Designing a nanobody against ribonuclease P protein

The target was the protein component of ribonuclease P from Flavobacteriales.

Target sequence: MSDNCFPKEEKLISRKQIRYLFSEGKRFYKHPINIIYCNSEVKLERGVQILIGASKKRFKKAYQRNKIKRLLREAYRLERKKFHEKSPPLYIGFLYANNKIESLDFLRIVIKEALNIISQEIKS

Starting nanobody, numbered sequentially along the chain: EVQLVESGGGLVQTGGSLRLSCTASGSISNFISIGWYRQVPGTQYELVAGINLFDLIVYEDSVKGRFTISRDNAKNTLYLQMNSLKPEDTGMYYCAGLLEGQSRLSWGQGTQVTVSS

Modelled complex:
């Protein structure tokens, strides 16, 4: 049975890696998510590591931020399989930029489109 | 829509110090990342120092240990303390950042820093 857990190996948690992502990453916006991504500077164990963020300004209460982060993680988990099969090693940041907490179904569409954009950019 | 205004540039001798300020017309905490860029003659802008929304700081290698970036969210101001200045630090310094919901950096107008030998 396939496990849809979000493994620790797919989390971008190193301060050095996060600094590298923000320094070197290419950026685009796919409402309501700001995306930043780059090739990893070091070989990755799983190939793709992600960072998920939600602004304290937009979500004053921690439970709201945790809810949107869980939804984004789940949306990514549900859409990542095809992307991971073809992807070179990447760092990706998904930074939520809306006051409204969107549905899982809506966020899946946005994440799928963002991954497609990244796929097209890294093929060229 | 957010305007960034730099100040604090000027002429200084080698070994001197300058403090650059960048004031935002809106909340500086709305930036996913914000920092100081300088234009190297004949090339693209290079990031000198930056802060992201996780408060992680990055410095360009040649300024590490000499420059200190900081911000004051209450005053909507970003600072760059520049110590032990060298002639190669001469250039136009820009405050720039990526505002939430935008795909392109927002840029200030720049402030000239000139370091004489």
């Amino acid at each position: 049975m396939s496990d849809n857990c979000f493994p620790k190996e797919e989390k971008l948690i190193s301060r050095k890696q996060i600094r590298y992502l923000f320094s070197e990453g290419k950026r685009f916006y796919k409402h309501p998510i700001n995306i930043i991504y780059c090739n990893s500077e070091v070989k990755l164990e799983r190939g793709v590591q992600i960072l998920i963020g939600a602004s304290k300004k937009r979500f004053k209460k921690a439970y709201q931020r945790n809810k949107i982060k869980r939804l984004l993680r789940e949306a990514y988990r549900l859409e990542r399989k095809k992307f991971h099969e073809k992807s070179p090693p990447l760092y990706i940041g998904f930074l939520y930029a809306n006051n409204k907490i969107e549905s899982l179904d809506f966020l899946r569409i946005v994440i799928k489109e963002a991954l497609n954009i990244i796929s097209q950019e890294i093929k060229s | 829509e957010v305007q960034l205004v730099e100040s604090g540039g000027g002429l200084v001798q080698t070994g001197g110090s300058l403090r650059l300020s960048c004031t935002a017309s809106g909340s500086i905490s709305n930036f996913i990342s914000i920092g100081w860029y300088r234009q190297v003659p004949g090339t693209q802008y290079e990031l000198v120092a930056g802060i992201n929304l996780f408060d992680l700081i990055v410095y360009e290698d040649s300024v590490k240990g000499r420059f200190t970036i900081s911000r004051d969210n209450a005053k909507n101001t970003l600072y760059l303390q520049m110590n032990s200045l060298k002639p190669e630090d001469t250039g136009m310094y820009y405050c720039a950042g990526l505002l939430e919901g935008q795909s392109r950096l927002s840029w200030g107008q720049g402030t000239q820093v000139t370091v004489s030998s």

Every structure and binding effect described here was predicted by computer, not measured.

The first candidate, Q to R at position 102 in the binder's CDR3, was predicted to diminish affinity sharply. Q102 had hydrogen-bonded to the target's N34 through the backbone, and with arginine no reliable binding pose emerged. Extra positive charge may suit this basic target poorly, though a backbone contact alone does not explain the result. Glutamine stayed.

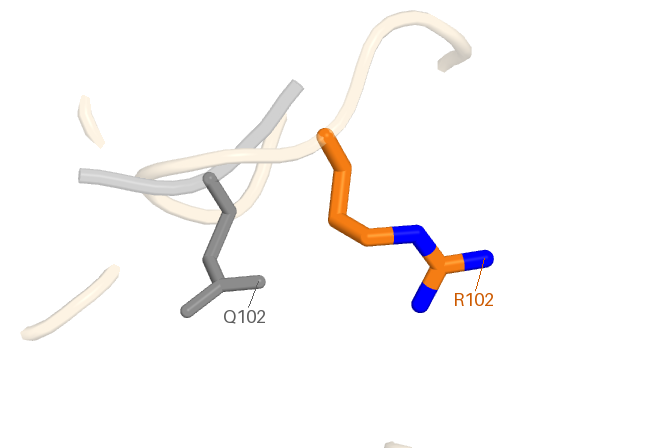
Q to R at position 102, with the old side chain gray and the new one orange; target residues, blue in the close-ups, are too distant to appear here. The close-ups each come from a single predicted structure, whose polar contacts are dashed; the discussion ignores those that don't recur across predictions.

With N to S at position 30 in CDR1, the predicted association improved. Asparagine had only grazed the target's K57, and the smaller serine made no consistent contact, so the contacts do not account for the gain. This candidate became the working design.

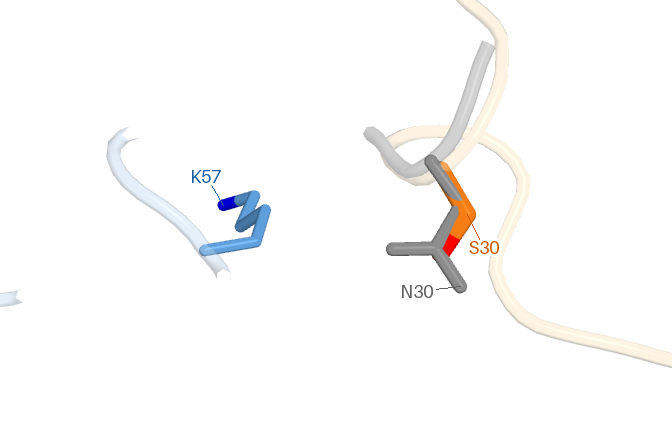
N to S at position 30, beside the target's K57.

Substituting L to V at position 53 in CDR2 greatly weakened predicted affinity. Leucine had rested against the target's F22 and L95, whereas the valine candidate had no dependable pose. Valine is a carbon shorter and perhaps could not reach this hydrophobic patch. Leucine was kept.

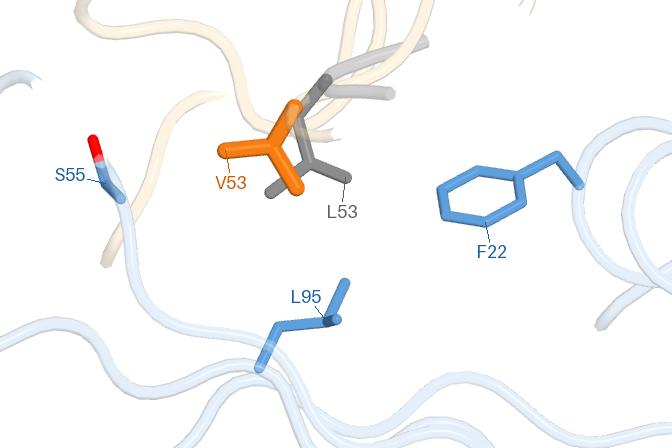
L to V at position 53, with the target's F22, S55 and L95.

The complex bearing G to P at position 101 in CDR3 was predicted to be far looser than the working design's. Glycine had made a backbone hydrogen bond to the target's N34, and the proline candidate could not be placed with confidence. Proline restricts the backbone and lacks an amide hydrogen, either of which might disturb such a close approach. It was dropped.

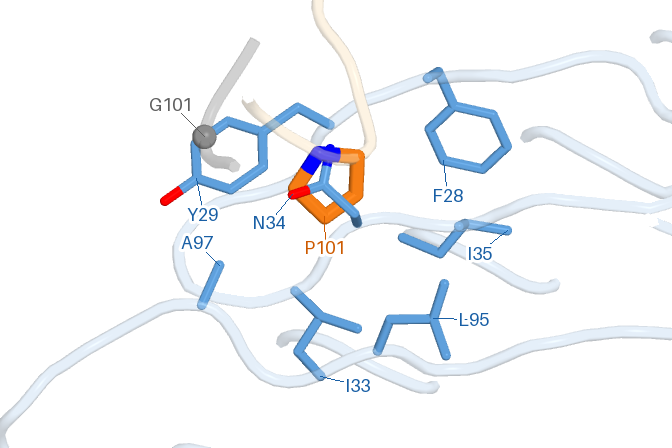
G to P at position 101, laid onto the earlier design's pose near the target's Y29, N34 and A97.

Together, F to T at position 54 and V to T at position 58, both in CDR2, diminished predicted affinity severely. F54 had lain against the target's F22, L51 and L95, while V58 had just brushed S23. No convincing pose remained. Losing an aromatic ring from a hydrophobic patch is a plausible cause, but the substitutions were not tested separately. Neither was kept.

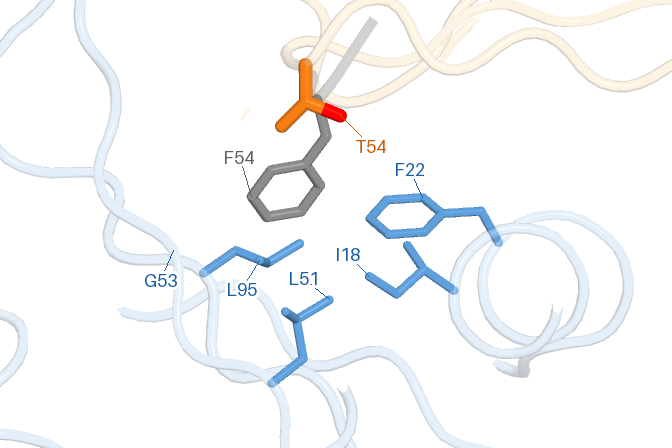
F to T at position 54, laid onto the earlier design's pose near the target's F22, L51 and L95.

With S to V at position 103 in CDR3, the modelled association deteriorated badly. Serine had hydrogen-bonded to the backbone of the target's Y29, and the valine candidate found no trustworthy pose. Valine has no hydroxyl for that bond, and its branching close to the backbone may have been awkward for the loop. Serine stayed.

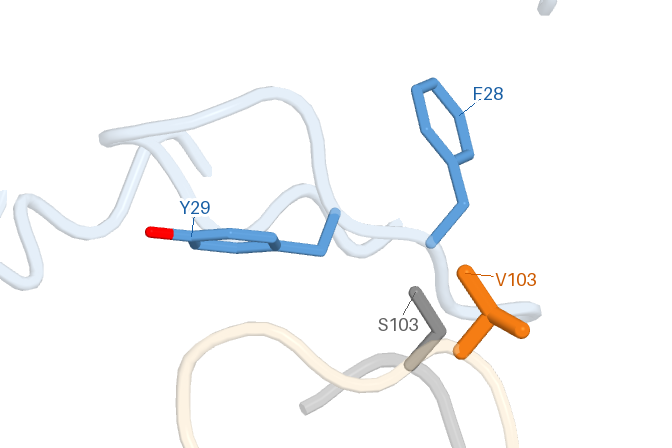
S to V at position 103, with the target's F28 and Y29.

Substituting S to I at position 103 also greatly weakened predicted affinity and was discarded. Again, the serine's bond to the target's Y29 gave way to an uncertain pose. Isoleucine branches at the same carbon as valine, which suggested that this shape fits poorly here.

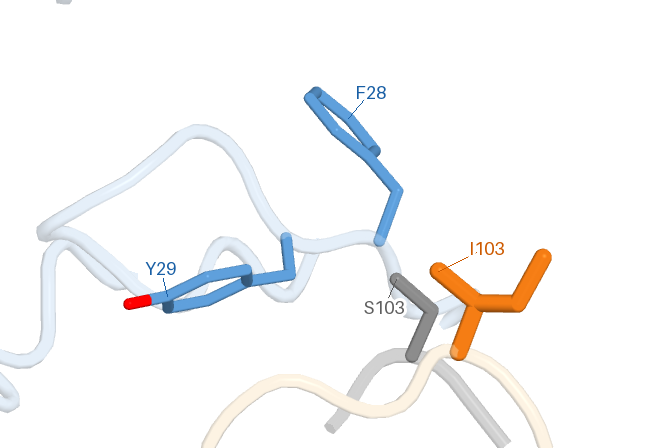
S to I at position 103, with the target's F28 and Y29.

The complex bearing L to I at position 53 was predicted to be about as tight as the working design's. Leucine's packing against the target's F22 and L95 became light contact with S55 and L95. Since isoleucine was tolerated and valine was not, side-chain size may matter more here than exact shape. With nothing gained, leucine stayed.

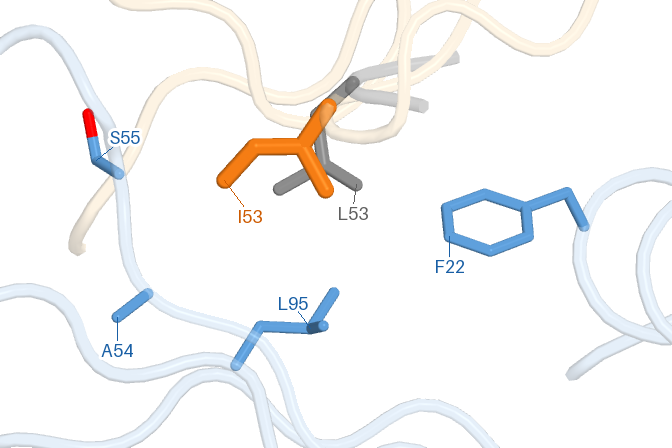
L to I at position 53, with the target's F22, S55 and L95.

Changing G to T at position 101 diminished predicted affinity steeply. Where glycine had bonded to the target's N34 through the backbone, threonine left the pose unresolved. Threonine does have an amide hydrogen, so the problem it shared with proline was probably added bulk or reduced flexibility. Glycine was retained.

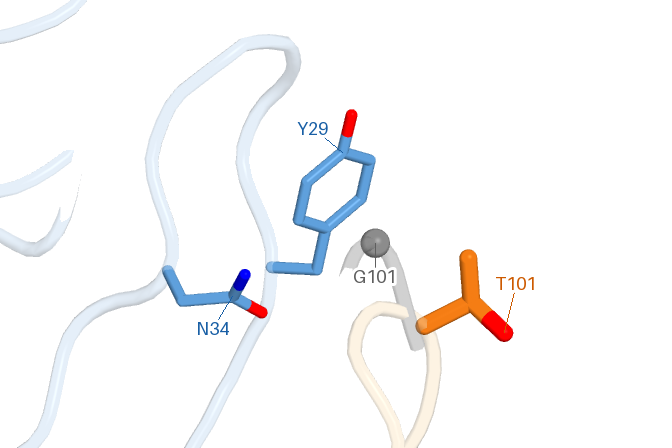
G to T at position 101, with the target's Y29 and N34.

With I to S at position 32 in CDR1, the predicted association deteriorated drastically. Isoleucine had nestled against the target's F22, N34 and L95, and the serine candidate had no credible pose. A small polar group probably could not cover that largely hydrophobic surface. The substitution was rejected.

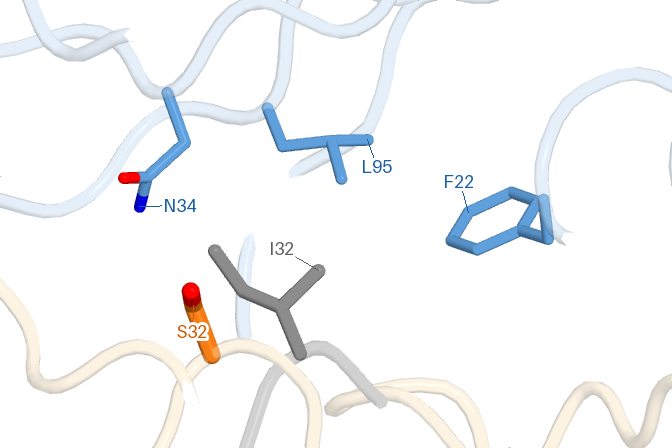
I to S at position 32, with the target's F22, N34 and L95.

Substituting N to I at position 52 in CDR2 greatly improved predicted affinity. Both residues lay against the target's F22, but isoleucine offers the ring a nonpolar surface in place of a polar amide, which likely suited it better. The surrounding interface shifted too. The binder's L53 and F54 left F22, and F54 also left the target's L51. Meanwhile, the binder's S33 settled against F22, its framework residue Y37 hydrogen-bonded to the F22 backbone, and its L47 made a backbone hydrogen bond to the target's R19. This became the working design.

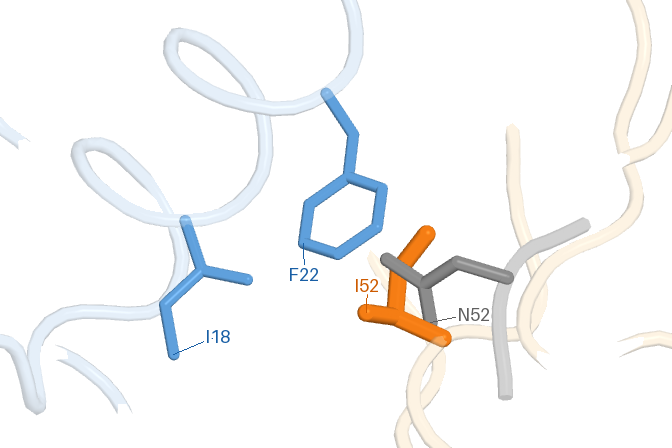
N to I at position 52, with the target's I18 and F22.

The complex bearing S to V at position 27 in CDR1 and E to H at position 100 in CDR3 was predicted to be much like the working design's in strength. Either residue at 27 only skimmed the target's K57. E100 had formed a salt bridge with the target's R58 and a hydrogen bond with S55. Histidine instead hydrogen-bonded to R58 and the A97 backbone, while still packing against both. Elsewhere, the binder's F54 gained contact with the target's K56 and K57, and its S103 lost the bond to Y29. Gains and losses may have balanced, and neither substitution was adopted.

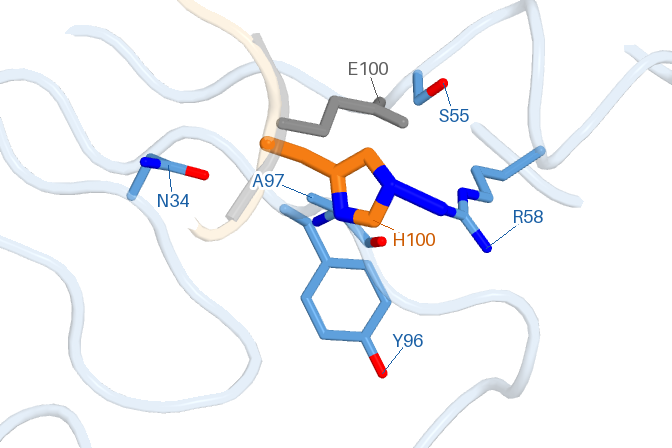
E to H at position 100, with the target's S55, R58 and A97.

Combining S to R at position 33 in CDR1 with L to Y at position 56 in CDR2 diminished predicted affinity heavily. S33 had sat against the target's F22, and L56 against R15 and I18. The candidate yielded no reliable pose. Both replacements are larger and could have crowded this target helix, but their effects could not be separated. Both were dropped.

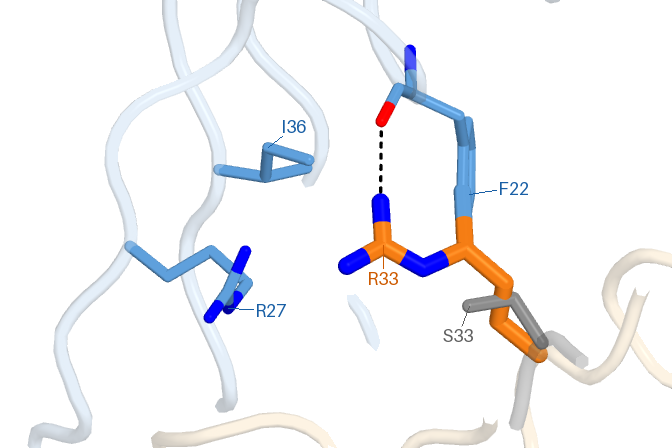
S to R at position 33, with the target's F22, R27 and I36.

With S to G at position 33, the modelled association held. Glycine gave up serine's contact with the target's F22, but the binder's L53 moved from L95 onto that ring. The binder's F54 and L98 also picked up the target's A54 and I36, respectively. The serine side chain thus looked dispensable, perhaps because neighbors compensated, but the working design was left unchanged.

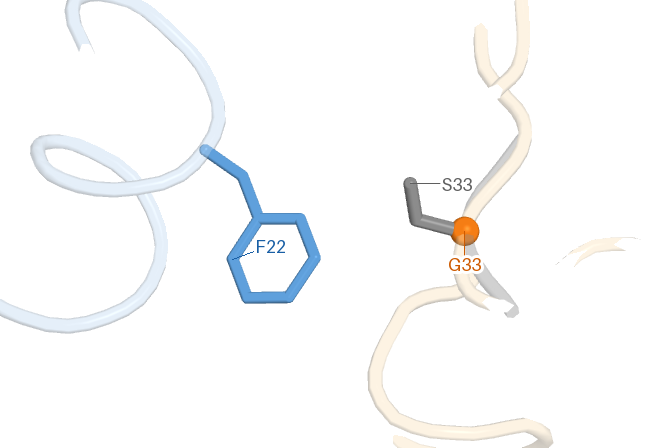
S to G at position 33, beside the target's F22.

Substituting L to V at position 56 along with G to Y at position 101 weakened predicted affinity. Leucine had packed against the target's R15 and I18, whereas the shorter valine hardly reached R15. Tyrosine lay against the target's Y29 and R58 and hydrogen-bonded to R58. However, the bonds from binder positions 101 and 102 to N34 disappeared, as did the one from S103 to Y29. The new contacts apparently did not repay the losses in the two loops, and the pair was set aside.

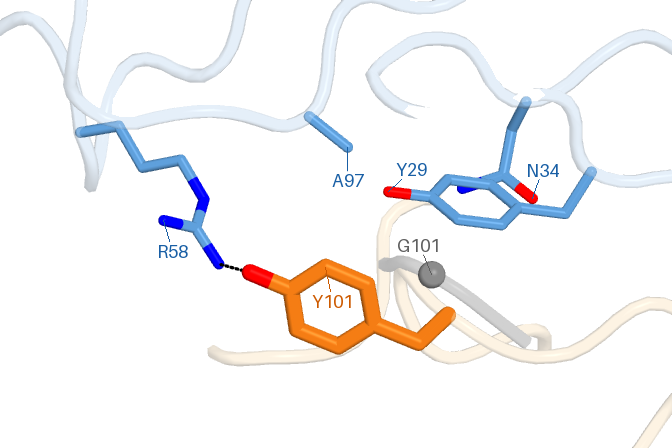
G to Y at position 101, with the target's Y29, N34 and R58.

The complex bearing S to Y at position 30 was predicted to be about as tight as the working design's. By this stage serine was hydrogen-bonding to the target's K57, and tyrosine packed against that lysine instead. Lysine has both a charged tip and a hydrocarbon stem, which may explain why either served. Serine stayed.

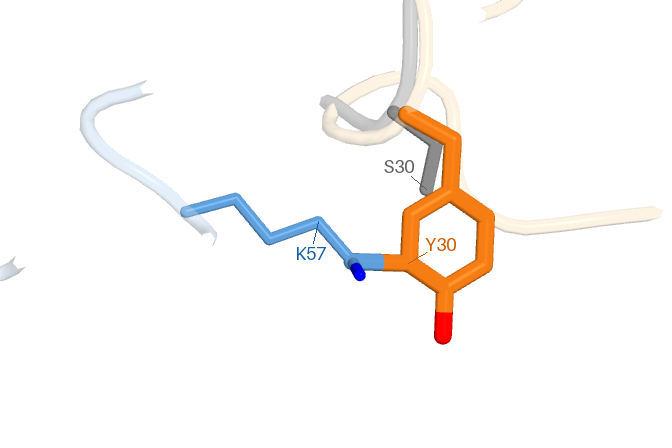
S to Y at position 30, beside the target's K57.

Pairing D to E at position 55 in CDR2 with G to D at position 101 diminished predicted affinity. Either acid at 55 formed a salt bridge with the target's K56. Aspartate at 101 lost glycine's backbone bond to the target's N34 and made only glancing contact with N34 and R58. The binder's E100 gained a backbone bond to N34 but stopped packing against A97, while its I32 and L53 lost their hold on N34 and L95, respectively. This fits a need for glycine at 101, although the pair does not isolate it. Neither was carried forward.

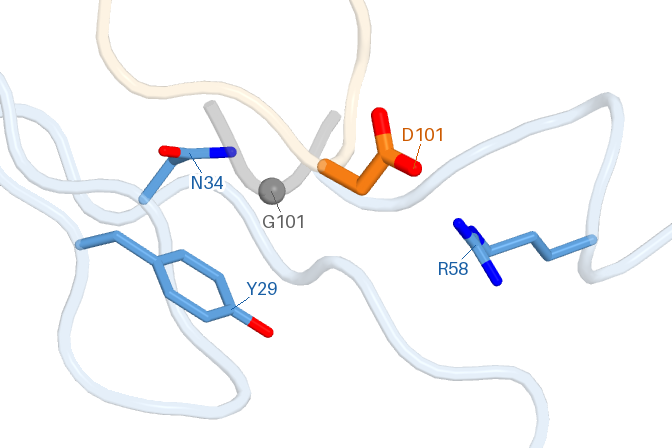
G to D at position 101, with the target's Y29, N34 and R58.

With I to L at position 32 and S to P at position 103, the predicted association improved. Leucine preserved isoleucine's packing against the target's N34 and L95. Proline traded serine's hydrogen bond to Y29 for packing against the target's F28, so that bond was not essential in this setting. Its compact ring may fit where valine and isoleucine had not. The binder's Y37 also gained a hydrogen bond to the target's R27, and its L98 shifted from R27 to N34. Both substitutions entered the working design, and neither could be credited alone.

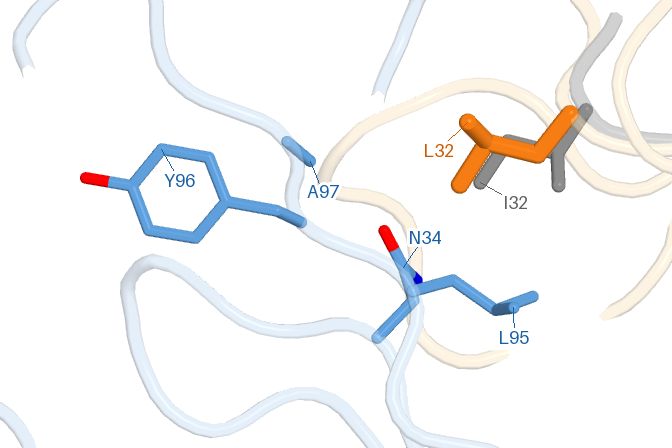
I to L at position 32, with the target's N34, L95 and A97.

That candidate was the best overall, with a confidently modelled interface and far better predicted binding than the starting nanobody. It carried N to S at position 30, I to L at 32, N to I at 52 and S to P at 103.

Final sequence: EVQLVESGGGLVQTGGSLRLSCTASGSISSFLSIGWYRQVPGTQYELVAGIILFDLIVYEDSVKGRFTISRDNAKNTLYLQMNSLKPEDTGMYYCAGLLEGQPRLSWGQGTQVTVSS

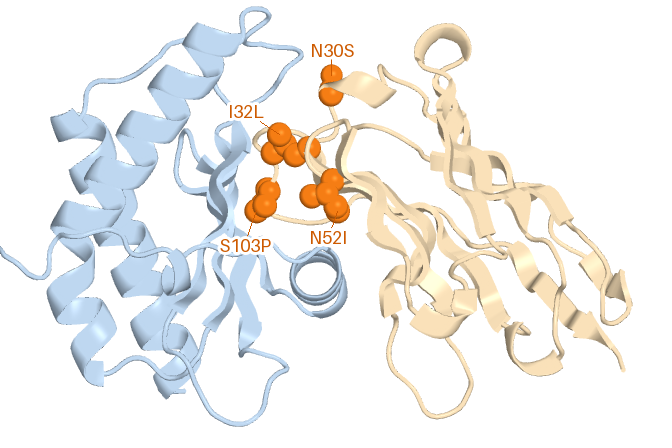
The whole final complex, with the target pale blue, the binder pale orange and the side chains that differ from the start as orange spheres.

For this target, the predictions favor hydrophobic cover over the patch formed by I18, F22, L51 and L95. On the binder, that means isoleucine at 52, leucine or isoleucine at 32 and 53, and probably leucine at 56 and phenylalanine at 54. In CDR3 they favor glycine at 101 and glutamine at 102, preserving the backbone bonds to the target's N34, and proline at 103 against F28, at least alongside leucine at 32.

Around that core, the best model pairs the binder's D55, D61 and E100 with the target's K56, K16 and R58, respectively, though the salt bridge at 100 appeared replaceable. The binder's framework residues Y37 and L47 add hydrogen bonds to the helix bearing F22. Position 30 accepts serine or tyrosine, and position 33 seems best kept small. The predictions argue against serine at 32, valine at 53, any of the tested replacements for G101, arginine at 102, and valine or isoleucine at 103.